Student: The target is the bacterial cytoskeleton protein RodZ: MRHRLRQSPRLSCLPVPLESVLLRLIANGLVMDFSGDCWVQVVDATGKSLVSGIQKSGSRLNLAGKAPFKLTLGAPASVQVQFQGKPVDLSRFVKSNRVARLTVAAQ

The starting binder is a nanobody: QLQLVESGGGLVQAGGSLRLSCTASGSVNAIGWFRQGPGKEREFVAVMNREDGSAYYVDSVKGRFTISRDNAKNTLYLQMNSLKSEDTAVYYCAAVAIEGSEIKIYWGKGTRVTVSS

Backbone model:
Amino acid sequence: MRHRLRQSPRLSCLPVPLESVLLRLIANGLVMDFSGDCWVQVVDATGKSLVSGIQKSGSRLNLAGKAPFKLTLGAPASVQVQFQGKPVDLSRFVKSNRVARLTVAAQ
Amino acid sequence: QLQLVESGGGLVQAGGSLRLSCTASGSVNAIGWFRQGPGKEREFVAVMNREDGSAYYVDSVKGRFTISRDNAKNTLYLQMNSLKSEDTAVYYCAAVAIEGSEIKIYWGKGTRVTVSS
């Protein structure tokens, strides 16, 4: 496995943090990086709400639960989402400038 | 809180060997070694999945470094062979653990390795 070295130590500037090498080994890990303020709700397959509320620019969530996850994102252009180390495509919601409501499951 | 304690660092001549240890105070889901050389950013060295024991290495250490574990002692090892001056760094143990709905990341304080010619 190859690593990617980030040059900046600032948390708000880290789209792929160094510890992501460890995080991708977590089978049900959901990682969310916020480049702007964004209302978020994440509910797992058991119905448990893992997070609900406004996430501030520069914040990061590392969530574990039971897939599939139901995500509601108020500002999808302001968040990058990864599941099992793979980016989750939000482009259709960004283009429409609408609240993103989607299900994330193992592929 | 989960604690990670590294040991085994020291001064060694190029071509030599050293074994680092990392003892965790509780269960982890993934664990590994990172290092920071003088004037450099911290970088990935080797990681191990706790459940299946699979290991992954940065290319510069493949064939020279081996990650292994002793489950009875809750200890991760890094066997470093054929050491080079560029391996000089502070070596950090890092782990991830699932705590409720959150993935927590823990870092050790580091152990210094100096490789001299």

Where do they meet?

Tutor: The site has two parts. A helical stretch of the target presents L18, V21, L22, L23 and L25, with I26 just beyond, to binder residues including F34, F44, V47 and W107. Nearby, binder S101 and I103 form backbone hydrogen bonds with target strand residues A64 and N62. Numbering is sequential along each chain, with no antibody scheme. All structures and outcomes here are computed predictions, not laboratory measurements.

Student: Taking the start as the incumbent, the design to beat, what about N29P with I98L? Both original residues rest on target I26, and I98 also meets target A64.

Tutor: This mutant is expected to hurt. It has no reliable predicted pose, so neither proline's rigidity nor leucine's different branching can be singled out.

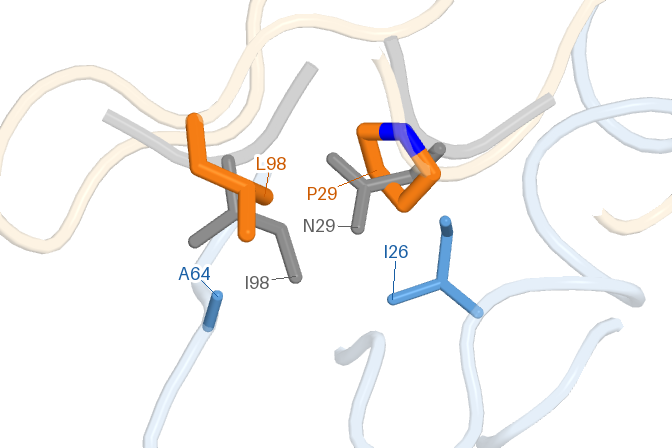
Binder edits I98L and N29P appear beside target I26 and A64, with old side chains gray, new ones orange and target residues blue. In every panel, a dashed line is a polar contact in that particular model; the text follows the consensus of the predictions, so the two can differ.

Student: And E102D? The glutamate only grazes target N62 and A64.

Tutor: That is expected to hurt, and the binder's placement becomes uncertain. Aspartate keeps the charge but holds it nearer the backbone and generally suits strands less well, which may matter between two residues that pair with a target strand.

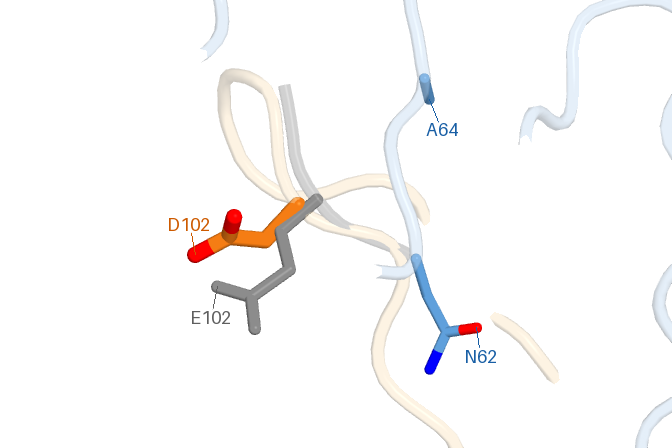
Binder edit E102D is shown with target N62 and A64.

Student: Take Y56D, G100D and S101G together. Y56 brushes target L25 and G100 brushes target A64, while S101 lies against target L50 and bonds to A64's backbone.

Tutor: The combination is expected to hurt. No dependable pose emerges. Glycine might loosen the paired backbone, but either new negative charge could also be responsible.

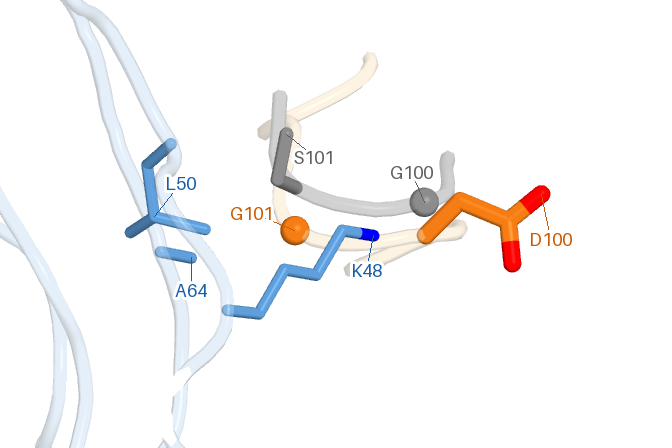
Binder edits S101G and G100D are shown with target K48, L50 and A64.

Student: What does N49I do? The asparagine sits against target L25.

Tutor: It is expected to hurt badly, leaving no trustworthy pose. A leucine neighbor does not guarantee that a hydrophobic replacement fits. Perhaps this position needs the polar amide, or lacks room for a side chain branched so near the backbone.

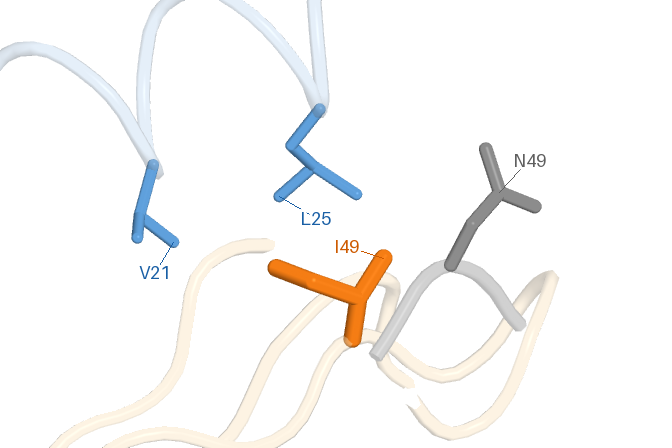
Binder edit N49I is drawn beside target V21 and L25.

Student: Suppose N49I comes with I105K. Besides N49's contact with target L25, that involves I105's packing against target E19 and L23.

Tutor: This too is expected to hurt greatly, with no settled placement. Lysine could in principle pair with target E19, but there is no sign of a rescue. Since N49I is so damaging alone, the lysine's own effect is unclear.

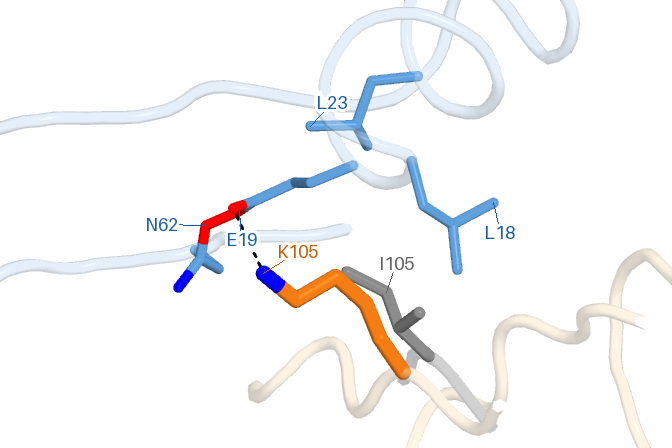
Binder edit I105K appears among target L18, E19, L23 and N62.

Student: How about Y56W with I98E? The tyrosine skims target L25, and the isoleucine presses on target I26 and A64.

Tutor: Together they are expected to hurt, and the new contacts cannot be trusted. Putting a charge against a nonpolar patch is a plausible cost, though the tryptophan may contribute.

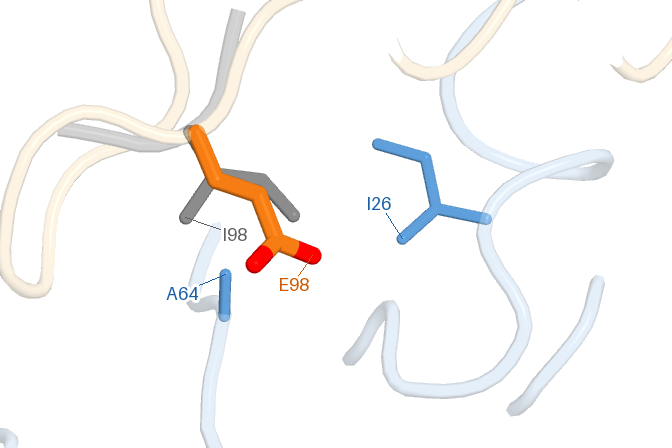
Binder edit I98E is shown with target I26 and A64.

Student: What of S101V alone? The serine touches target L50 and makes that backbone bond to target A64.

Tutor: This edit is expected to help, and the mutant becomes the incumbent. Valine keeps both interactions and also reaches target K48. It probably offers more nonpolar surface to the leucine and the lysine's hydrocarbon stem, while its branching favors an extended backbone.

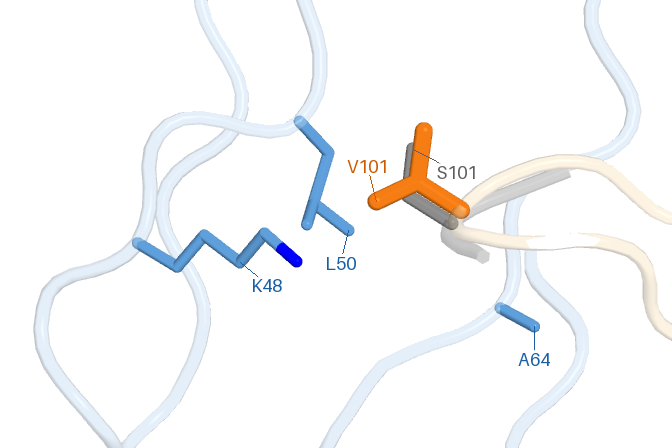
Binder edit S101V is drawn beside target K48, L50 and A64.

Student: On that background, consider V96A and I105V. V96 lies against target L22 and I26, and I105 against target E19 and L23.

Tutor: The pair is expected to help, so both join S101V in the incumbent. A96 now only grazes its two neighbors, while V105 retains its packing. Trimming might let the helix settle more comfortably, but the contacts do not explain the gain or assign it to either edit.

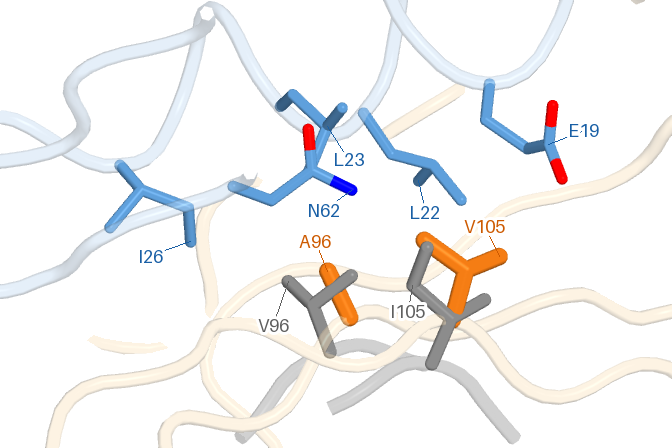
Binder edits I105V and V96A appear with target E19, L22, L23, I26 and N62.

Student: What happens with N29Y, I31E and G100A? N29 rests on target I26, while I31 and G100 lightly touch target L22 and A64, respectively.

Tutor: They are expected to hurt severely. Y29 and E31 keep similar contacts, A100 has no stable partner, and binder I98 loses its packing on target I26. That suggests a disturbance spreading beyond the edited residues, with no single edit clearly to blame.

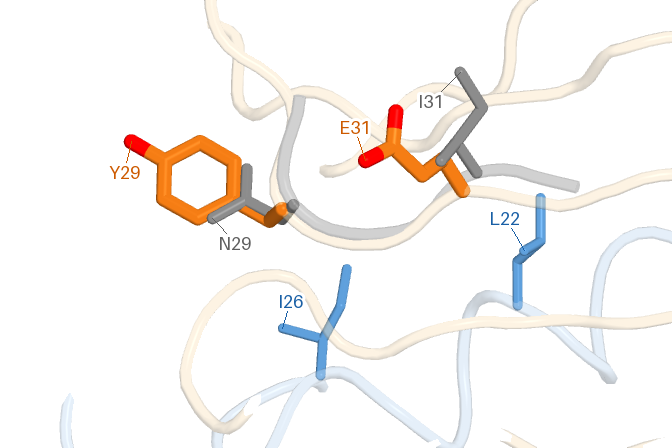
Binder edits N29Y and I31E are shown with target L22 and I26.

Student: And R50W, E102M and V105I? R50 has no consistent target contact, E102 skims target N62 and A64, and V105 meets target E19 and L23.

Tutor: This set is expected to help and is carried forward as the incumbent. M102 packs against target L63, the restored I105 keeps the same partners, and W50 still has no stable contact. Binder A30 also gains target L22. A flexible, nonpolar methionine plausibly suits the strand's leucine better than glutamate does, but the three edits share the credit.

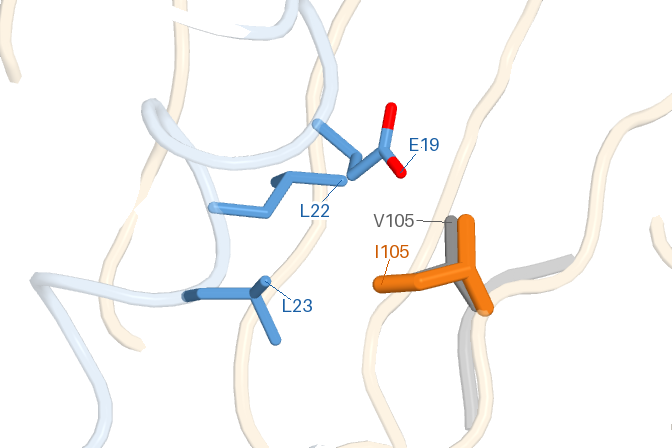
Binder edit V105I is drawn beside target E19, L22 and L23.

Student: What about N49W with M102Q? In the incumbent, N49 hydrogen-bonds to the backbone of target L25, and M102 rests on target L63.

Tutor: The mutant is expected to hurt a great deal and cannot be placed reliably. As with N49I, losing the small amide may be costly, although the more polar glutamine could add to the damage.

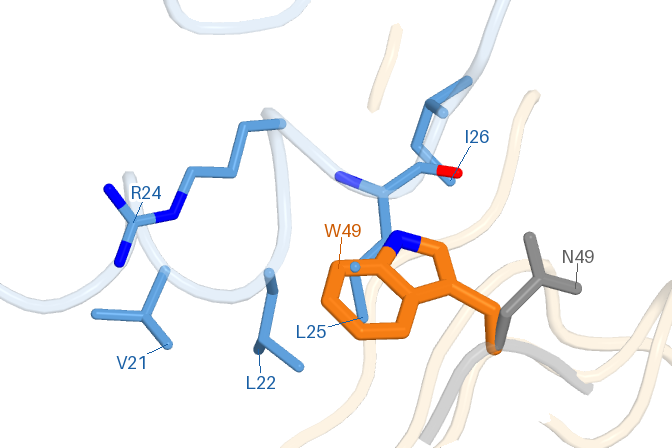
Binder edit N49W, overlaid on the incumbent's pose, appears with target V21, L22, R24, L25 and I26.

Student: Consider N29V, M102W and I103L. N29 now just brushes target I26, and M102 meets target L63. I103 nestles among target L23, I26, N62, L63 and A64, bonding to N62's backbone.

Tutor: These are expected to hurt badly, with no credible pose. Because I103 bridges helix and strand, its shape may matter, but the other edits prevent a separate verdict.

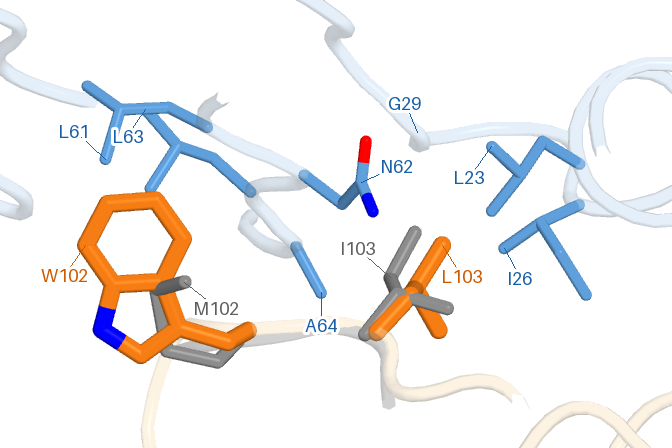
Binder edits I103L and M102W, overlaid on the incumbent's pose, appear with target L23, I26, G29, L61, N62, L63 and A64.

Student: What does N29L do alone, given the asparagine's light touch on target I26?

Tutor: Even alone, it is expected to hurt greatly. Leucine packs against target I26, and binder M102 and I105 gain target L61 and L22, respectively. However, binder A30 loses target L22 and L25, and binder V47 loses target V21. The local gain seems to come at the price of a poorer seat for the helix.

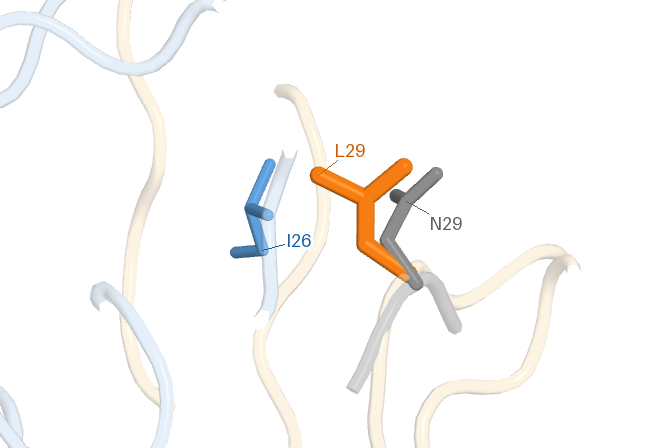
Binder edit N29L is shown beside target I26.

Student: And G100K? The glycine only grazes target A64.

Tutor: Lysine there is expected to hurt. It makes the same faint contact, while binder A96 gains packing on target I26, so the contacts offer little explanation. The loop may prefer a backbone shape that glycine adopts more easily.

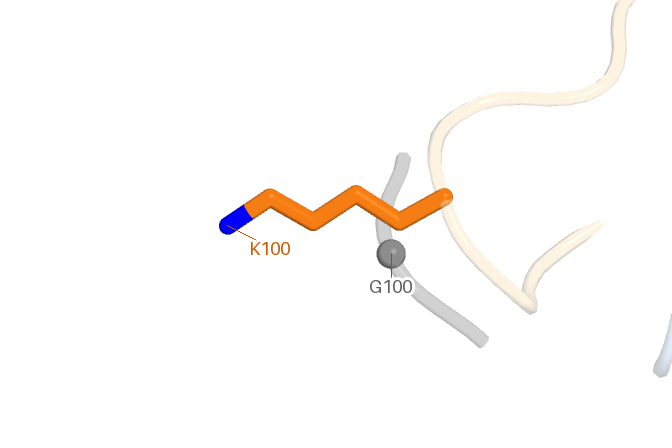
Binder edit G100K is shown with no target residue near enough to draw.

Student: How do V47N and G100N fare? V47 lies against target V21, L22 and L25, with G100 at the edge of target A64.

Tutor: The two are expected to hurt. N47 keeps target L25 and hydrogen-bonds to target V21's backbone, but no longer packs on target L22. N100 skims target K48 and A64, and binder N49 loses its bond to target L25. The new hydrogen bond may not repay those losses, and replacing the glycine could cost something too.

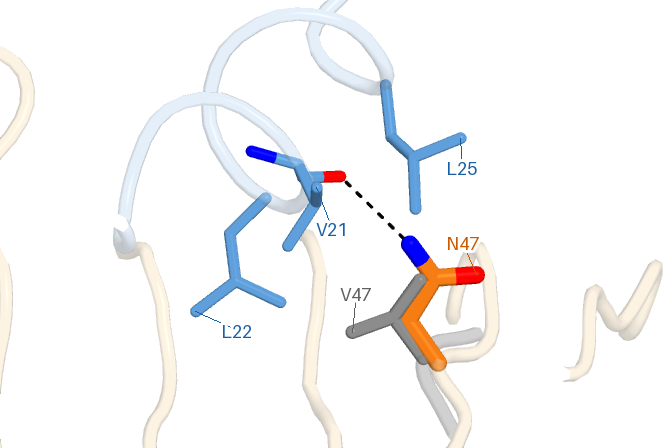
Binder edit V47N is drawn with target V21, L22 and L25.

Student: What about N29M, G32T and V47Y? N29 brushes target I26, G32 brushes target L22, and V47 sits on target V21, L22 and L25.

Tutor: This mutant is expected to hurt severely, and its pose is unresolved. Larger residues at binder positions 32 and 47 might crowd the helix, though replacing N29 could be enough by itself.

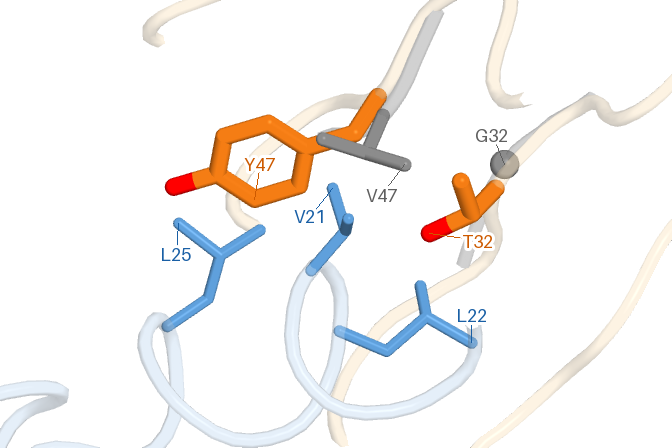
Binder edits V47Y and G32T, overlaid on the incumbent's pose, appear with target V21, L22 and L25.

Student: Take N29D, M102L and I103L. N29 skims target I26, M102 rests on target L63, and I103 spans helix and strand.

Tutor: Conservative as they look, they are expected to hurt a great deal. L103 retains the isoleucine's partners and backbone bond, but L102 only grazes target N62, L63 and A64. Binder D29 and A30 now pack on target I26, while binder I98 loses it. Rearrangement around that residue or looser strand packing might be responsible.

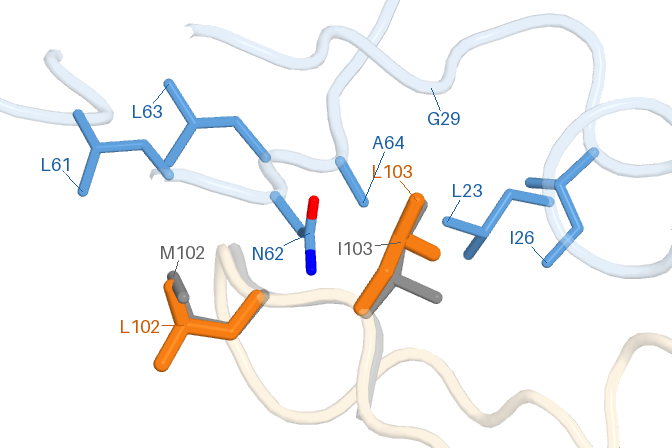
Binder edits I103L and M102L are shown with target L23, I26, G29, L61, N62, L63 and A64.

Student: And Y56R? In the incumbent, the tyrosine lies against target L25.

Tutor: It is expected neither to help nor to hurt appreciably, so the incumbent stays. Arginine gives up that packing and sits near target R24, another positive charge. Both sound unfavorable, so perhaps this position is exposed enough to tolerate them.

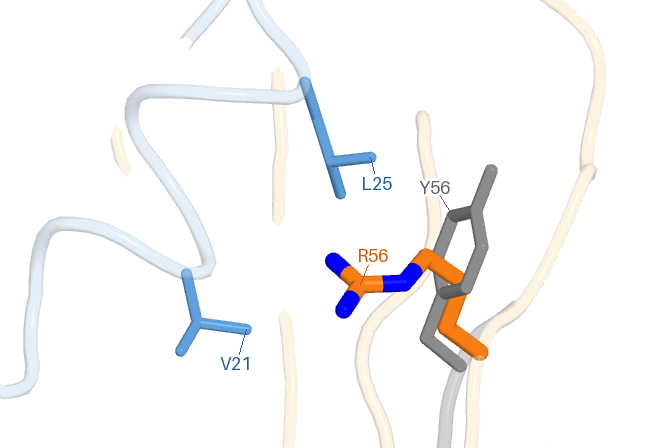
Binder edit Y56R is drawn beside target V21 and L25.

Student: What does M48Y do? The methionine makes only glancing contact with target L25.

Tutor: It is expected to make little difference and is not kept. Tyrosine touches target L25 just as lightly, while binder N49 and A96 gain packing on target L25 and I26, respectively. The side chain probably contributes little directly to the interface.

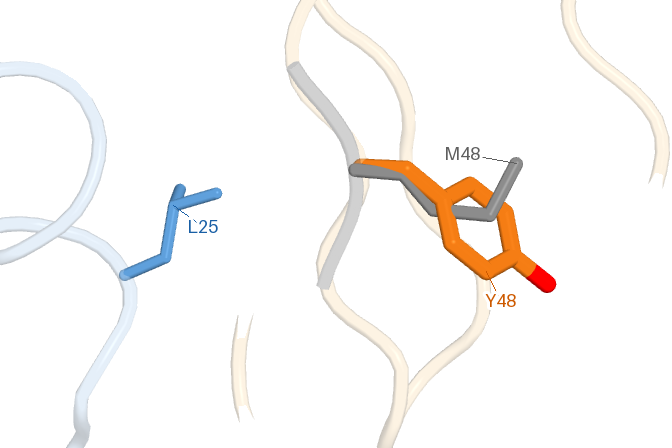
Binder edit M48Y is shown beside target L25.

Student: Which design ranks highest overall?

Tutor: The incumbent carrying R50W, V96A, S101V and E102M, with isoleucine again at position 105. It is predicted to be far better than the start, with moderate confidence in its interface. Its sequence is: QLQLVESGGGLVQAGGSLRLSCTASGSVNAIGWFRQGPGKEREFVAVMNWEDGSAYYVDSVKGRFTISRDNAKNTLYLQMNSLKSEDTAVYYCAAAAIEGVMIKIYWGKGTRVTVSS

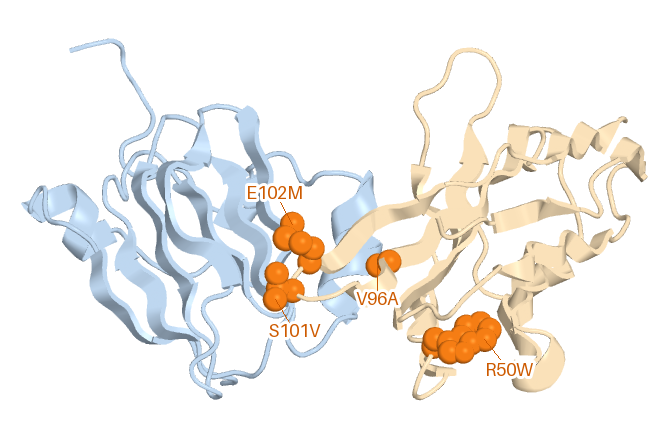
The whole final complex shows the target in pale blue and the binder in pale orange, with side chains that differ from the start as orange spheres.

Student: What does this target want from a binder?

Tutor: The predictions favor a largely nonpolar cradle for the target helix, built from binder A30, F34, F44, V47, I105 and W107, with I98 covering target I26. Along the target strand, they favor backbone pairing through binder V101 and I103, both branched and hydrophobic, with methionine between them. Valine at 101 has support on its own, whereas W50, A96 and M102 are supported only in combinations.

They also favor keeping asparagine at binder positions 29 and 49 and glycine at 100, while 48 and 56 each tolerate a substitution. They argue against bulkier hydrophobic residues at 29 or 49 and aspartate at 102, and, less directly, against charge at 98 or a polar or large residue at 47. Above all, they favor added packing that leaves the existing fit to helix and strand intact.